A nanobody against the calponin-homology domain of Mical

The target is the calponin-homology (CH) domain of Drosophila melanogaster Mical, an enzyme that oxidizes actin filaments. The site is a helical face of the domain and the loops beside it. Every structure here is a model, and every effect on binding is computed rather than measured.

Target sequence: LPQGATLLRWISAQLHSYQFIPELKEASDVFRNGRVLCALINRYRPDLIDYAATKDMSPVECNELSFAVLERELHIDRVMSAKQSLDLTELESRIWLNYLDQICDLFR

Starting nanobody: EVQLVESGGGLVQPGRSLTLSCAASGFTFSDYDMGWYRQAPGKQRELVAAIVDEKGYYADSVKGRFTISRDNAKNSIYLQMNSLRPEDTALYYCAAFGRYNPGLYWGQGTQVTVSS

Computed backbone of the complex, before any changes:
Amino acid sequence: LPQGATLLRWISAQLHSYQFIPELKEASDVFRNGRVLCALINRYRPDLIDYAATKDMSPVECNELSFAVLERELHIDRVMSAKQSLDLTELESRIWLNYLDQICDLFR
Amino acid sequence: EVQLVESGGGLVQPGRSLTLSCAASGFTFSDYDMGWYRQAPGKQRELVAAIVDEKGYYADSVKGRFTISRDNAKNSIYLQMNSLRPEDTALYYCAAFGRYNPGLYWGQGTQVTVSS
Repeated sequence: LPQGATLLRWISAQLHSYQFIPELKEASDVFRNGRVLCALINRYRPDLIDYAATKDMSPVECNELSFAVLERELHIDRVMSAKQSLDLTELESRIWLNYLDQICDLFR
Repeated sequence: EVQLVESGGGLVQPGRSLTLSCAASGFTFSDYDMGWYRQAPGKQRELVAAIVDEKGYYADSVKGRFTISRDNAKNSIYLQMNSLRPEDTALYYCAAFGRYNPGLYWGQGTQVTVSS
């Protein structure tokens, strides 16, 4: 949990200038609206995701885009489907935090 | 060297049962949560079941049919798969997730084929 909080704070800091980024208190907050990972990828690899183009996409569509880009272009394996990412429980948070750590390690 | 070795896959008829096993080595087993994933051809890898702090979590498609269990003495996890259906056909992977330090490891997978 302390490791998770540090990670979520780092993500928030990277995205302070982005619109539509929620407060990140737990791992599920990263996936709930779908925009957090799209923004993070856009910040470091704007060639892979156009953040402005996501404005009309659903959370599932945004997560599918970001998971697919991470897998195909950045070689980070999915740990759940985009559909599963929105069916979040507290028991899954460590699995998601491990995924998020790999993503953030890529950009740090 | 971290290793996760799955076994127990095979060809079975619909409605039958299989037990998958995953033996772990190369890390302190108690520092990891564990899970089972599957991937069918042309489909995304999906979580099937996870065991976190000795509690099981299941994908909706397998609830009531599959049971994950963990034996810390044998550094192993198991997946009991009952009432198997053709849509359960997939390559099943064991996965380990760090509890205290982030880390994610995958096994090679064991094939389960459910067919008449």

Numbering runs sequentially along each chain, without an antibody scheme. At the start, the nanobody's CDR3 lies against target I95, N98, D101 and Q102, while D33 in CDR1 and D53 in CDR2 pair with target R94. Framework residues Y37, Q44, R45 and W106 meet the target loop from D77 to V79. Each mutant is made from, and compared with, the incumbent, meaning the best design so far.

The first mutant has Y to R at position 57 in CDR2 and L to I at position 104 in CDR3. The tyrosine rests on target E92, the leucine on target Q102. The modelled interface improves, and this becomes the incumbent. R57 lies against target L91, and I104 reaches N98 as well as Q102. Either new contact could be responsible.

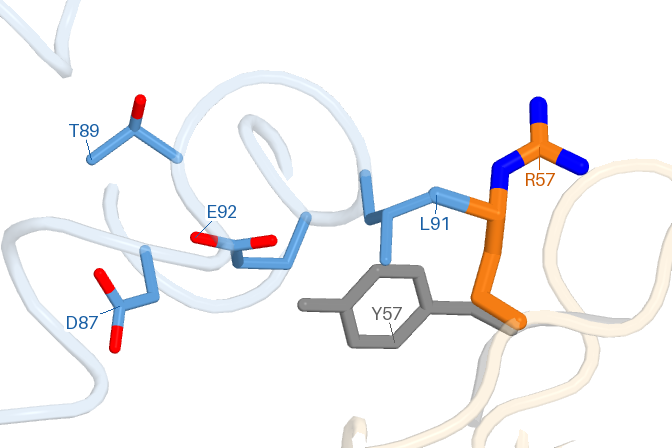
Y to R at position 57 near target D87, T89, L91 and E92, with the old side chain gray, the new one orange and target residues blue. Only one of the repeated predictions is pictured each time, with dashes for its possible hydrogen bonds; some don't hold up in repeat predictions, and the text doesn't count them.

Next come F to L at position 97 and I to V at position 104, both in CDR3. F97 covers target I95 and N98, and I104 touches N98 and Q102. The predicted loss is large. L97 meets target L91, R94 and I95, V104 trades Q102 for I95, and the nanobody shifts, breaking framework hydrogen bonds and the D53 salt bridge. Smaller side chains may fill this surface too poorly to hold the orientation.

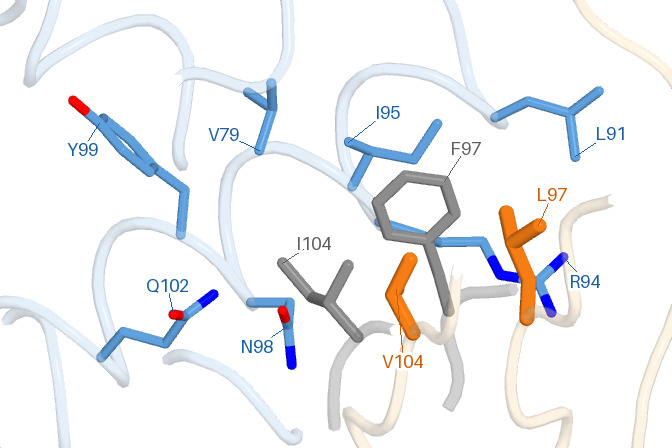
F to L at position 97 and I to V at position 104, with target R94, I95, N98 and Q102.

Another mutant pairs F to T at position 97 with Y to D at position 100, replacing the ring over target I95 and N98 and a CDR3 tyrosine that only grazes target L1 and P2. This is expected to hurt badly. T97 keeps N98 but loses I95, and D100 finds no stable partner. The framework gains contacts at target S81 and A82, but its R45 loses the salt bridge to target D77. Threonine is probably too small and polar to replace the ring.

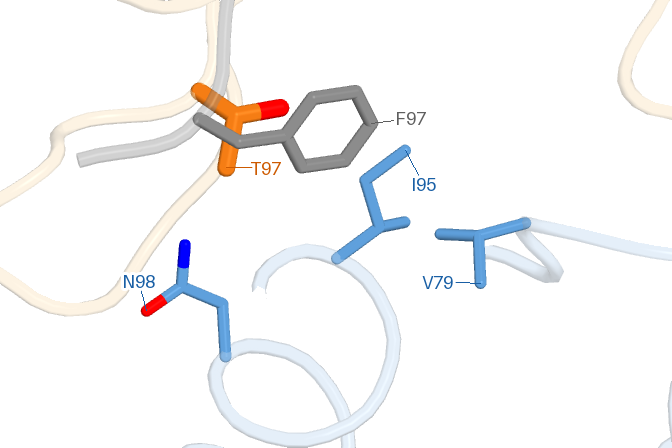
F to T at position 97, with target V79, I95 and N98.

D to E at position 33 lengthens an acid paired with target R94, while Y to W at position 100 enlarges the ring near the target's N-terminus. The modelled interface deteriorates sharply. E33 keeps the salt bridge, and W100 makes no lasting contact. Despite some new contacts elsewhere, binder F97 and I104 leave target N98, and R45 leaves target D77. The extra reach or bulk may nudge the binder out of register.

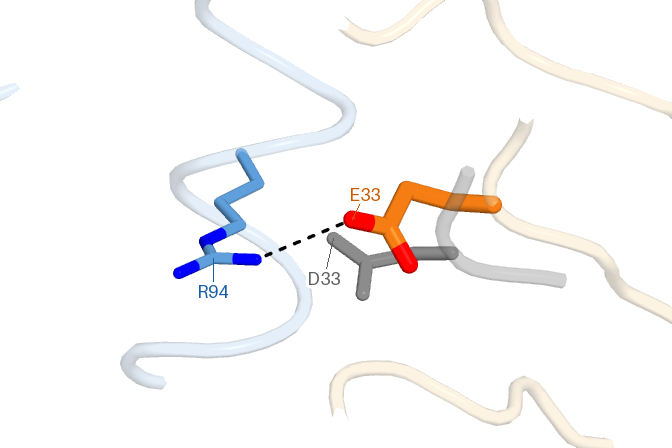
D to E at position 33, with target R94.

G to S at position 98 comes with Y to N at position 100. The CDR3 glycine hydrogen-bonds through its backbone to target N98, whereas the tyrosine skims L1 and P2. The result is a predicted loss. S98 lacks the hydrogen bond, N100 has no steady contact, and binder F97 and R45 let go of target N98 and D77, respectively. A side chain at position 98 plausibly hinders the backbone's close approach.

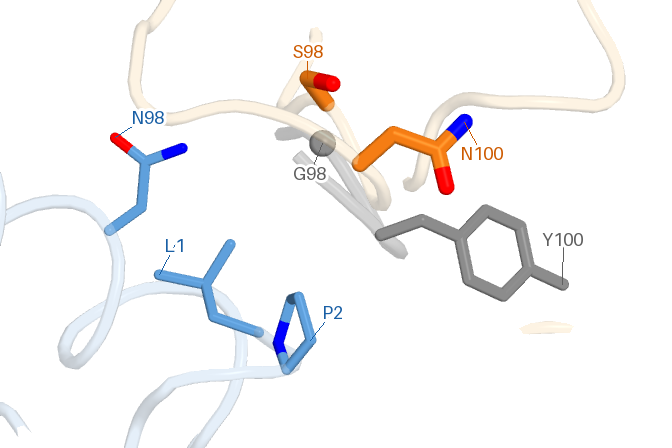
G to S at position 98 and Y to N at position 100, with target L1, P2 and N98.

Y to D at position 100 and I to R at position 104 put charges in place of the peripheral tyrosine and the isoleucine on target N98 and Q102. A large predicted loss follows. The nanobody cannot be placed reliably, so there are no new contacts to read. Arginine may be too long and charged for the isoleucine's niche.

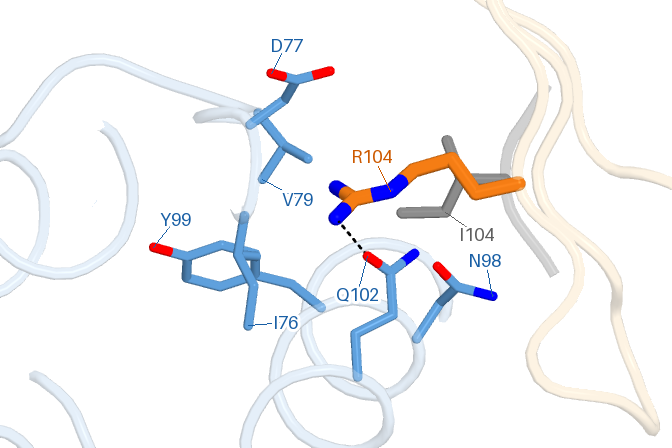
I to R at position 104, with target D77, V79, N98, Y99 and Q102.

In CDR2, V to Y at position 52 accompanies D to F at position 53. The valine brushes target L91 and R94, and the aspartate pairs with R94. Together they are expected to hurt considerably, and no dependable binding arrangement emerges. The rings could crowd R94, but that cannot be separated from removal of the charge.

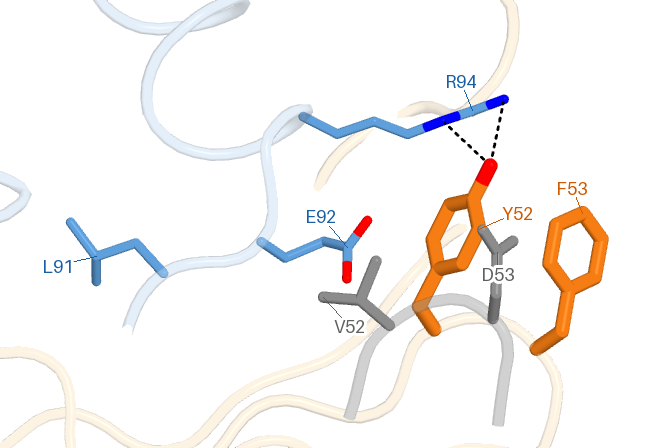
V to Y at position 52 and D to F at position 53, with target L91, E92 and R94.

G to S at position 98 returns alongside P to L at position 102. The glycine bonds to target N98, and the CDR3 proline sits against target L1, Q3 and D101. Here the modelled interface deteriorates greatly. L102 contacts target L97, N98 and D101, but S98 again lacks the hydrogen bond and binder R45 loses its salt bridge. Glycine and proline have unusual backbone preferences, so replacing both probably reshapes the loop.

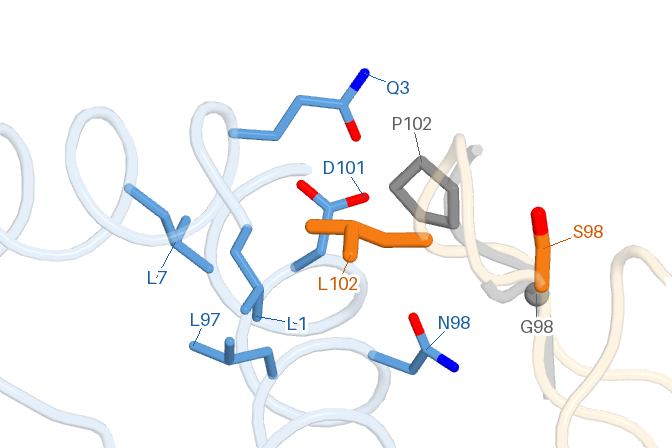
P to L at position 102 and G to S at position 98, with target Q3, L97, N98 and D101.

D to Q at position 53 and I to Y at position 104 alter a partner of target R94 and the side chain on target N98 and Q102. The predicted loss is severe, and the binder's placement is too uncertain to explain it. Tyrosine's bulk or the missing negative charge might be to blame.

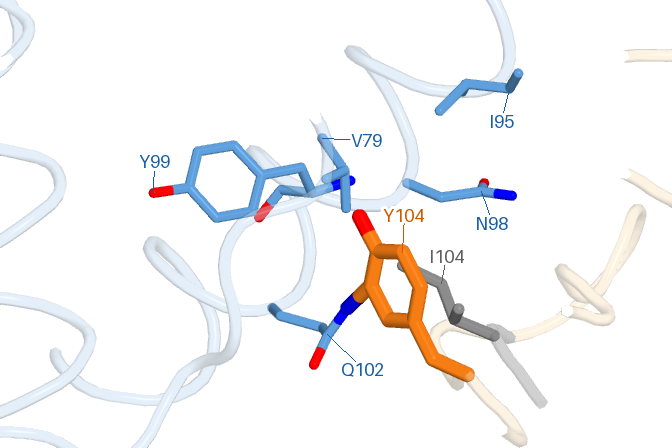
I to Y at position 104, with target V79, I95, N98, Y99 and Q102.

F to K at position 97 with G to S at position 98 changes both the ring on target I95 and N98 and the glycine bonded to N98. This is expected to hurt a great deal. No trustworthy complex results, though chemistry suggests that lysine is a poor cover for a hydrophobic residue such as I95.

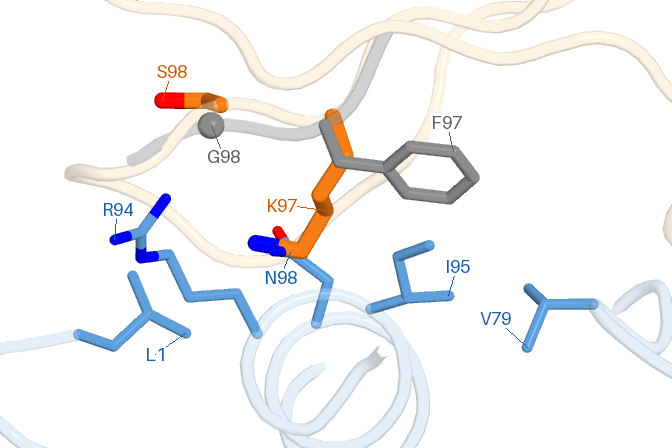
F to K at position 97 and G to S at position 98, overlaid on the incumbent's pose, with target V79, R94, I95 and N98.

The same contacts with target I95 and N98 are at stake in F to L at position 97 plus G to K at position 98. The modelled interface deteriorates markedly, leaving the binder's position unresolved. That fits a need for the ring, the glycine or both.

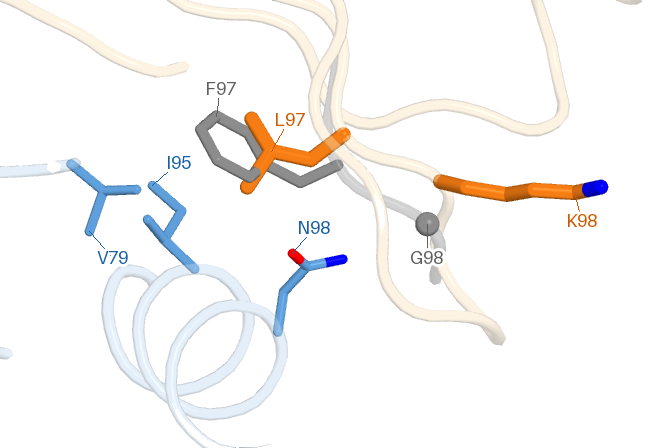
F to L at position 97 and G to K at position 98, with target V79, I95 and N98.

V to D at position 52 is a single edit, to a residue in only glancing contact with target L91 and R94. It brings a predicted gain and is carried forward. D52 itself still hardly touches them, but binder D33 now leans on target L91 and Y100 on target P2, while D53 loses its salt bridge to R94. That bridge therefore seems dispensable. Extra negative charge near R94 may be favorable, though the contacts do not settle the reason.

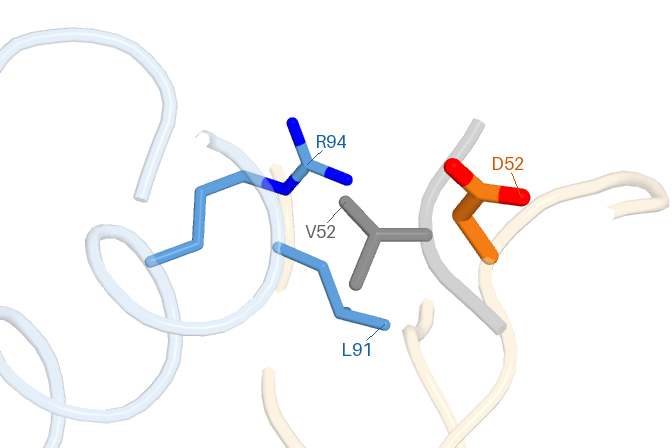
V to D at position 52, with target L91 and R94.

G to D at position 98 and N to D at position 101 add acids to CDR3, where the glycine bonds to target N98 and the asparagine grazes target L1 and P2. The outcome is a heavy predicted loss, with no reliable placement to inspect. Losing the glycine is a plausible cause, although the edit at 101 may contribute.

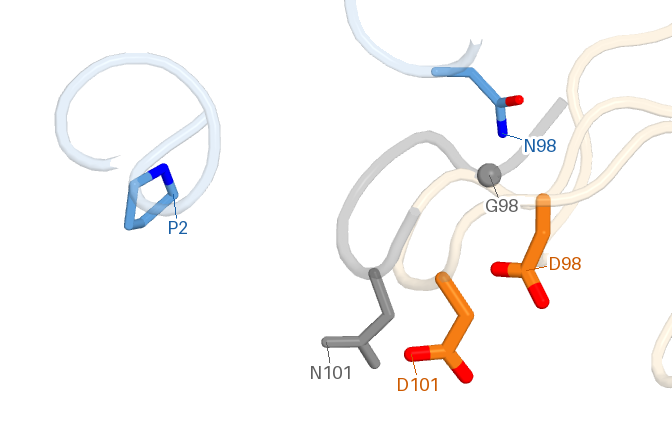
G to D at position 98 and N to D at position 101, with target P2 and N98.

R to V at position 57 is combined with Y to H at position 100. In the incumbent, R57 lies on target T89 and L91 and forms a salt bridge with E92, while Y100 rests on target P2. The pair is expected to help, and both edits are kept. V57 retains T89 and L91 without the salt bridge, H100 merely brushes target Q3, and contacts with target M80 and L1 lapse. Nothing here clearly explains the gain, but compact nonpolar packing appears sufficient at 57.

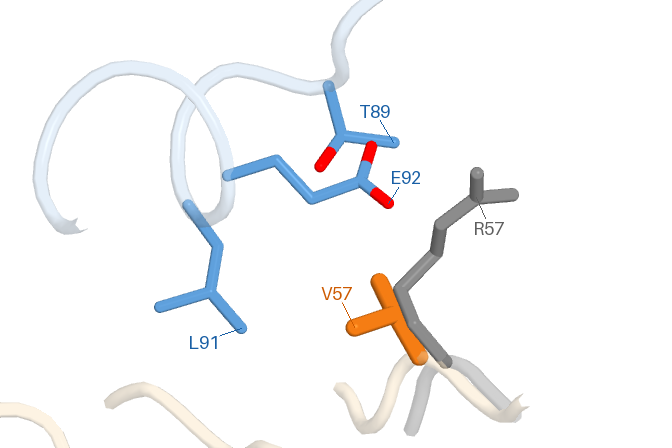
R to V at position 57, with target T89, L91 and E92.

G to Y at position 103 changes another CDR3 glycine whose backbone bonds to target N98. On its own, it causes a large predicted loss. Y103 scarcely reaches N98, the hydrogen bond is gone, and binder F97 also comes off N98, although L47 regains target M80. The loop probably needs glycine's small size or flexibility to sit this close.

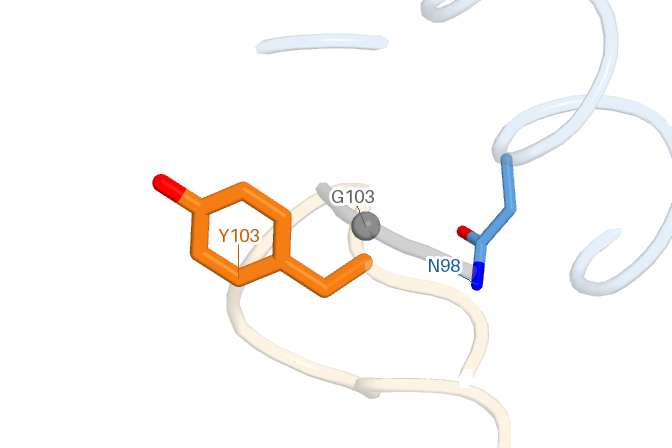
G to Y at position 103, with target N98.

D to Q at position 33 neutralizes the CDR1 residue that touches target L91 and pairs with R94. The modelled interface deteriorates substantially. Q33 still touches both but forms no salt bridge, and the nanobody moves: F97 and G103 lose their hold on target N98, and Q44 its hydrogen bond to target E64. Since glutamate also fared poorly, albeit with a second edit, length may matter here as well as charge.

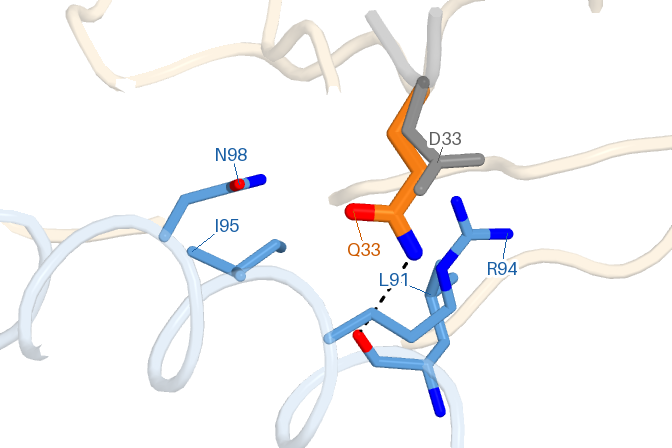
D to Q at position 33, with target L91, R94, I95 and N98.

The best design overall carries V to D at position 52, Y to V at position 57, Y to H at position 100 and L to I at position 104. Its interface is confidently modelled, and its predicted gain over the start is large.

Final nanobody: EVQLVESGGGLVQPGRSLTLSCAASGFTFSDYDMGWYRQAPGKQRELVAAIDDEKGVYADSVKGRFTISRDNAKNSIYLQMNSLRPEDTALYYCAAFGRHNPGIYWGQGTQVTVSS

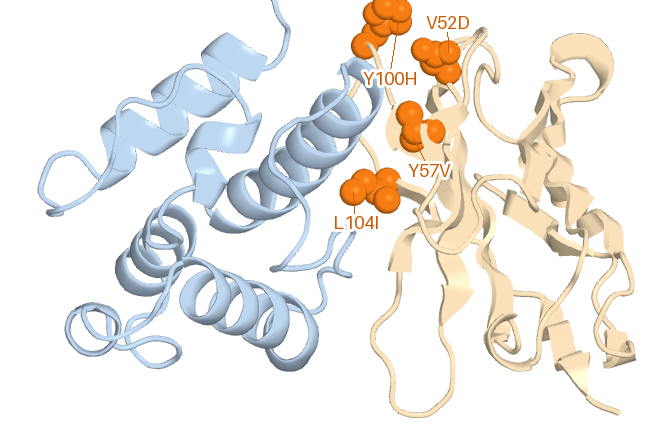
The final complex, with the target pale blue, the binder pale orange and side chains that differ from the start as orange spheres.

The predictions favor a binder whose CDR3 fits closely around target N98: an aromatic F97 over I95 and N98, glycines at 98 and 103 for backbone hydrogen bonds, P102 against target D101, and a medium-sized aliphatic residue, isoleucine, at 104. They also favor a short acid at 33 for target R94, aspartate nearby at 52, and compact nonpolar side chains, A50 and V57, on target L91. Framework Y37, Q44, R45 and W106 hold the target's D77 to V79 loop, though none was varied, and position 100 makes little direct contact.

The clearest things to avoid, each predicted from a single edit, are neutralizing 33 and adding bulk at 103. Paired edits also argue against smaller or charged residues at 97, side chains at 98, leucine at 102, aromatic rings at 52 and 53, and valine, arginine or tyrosine at 104.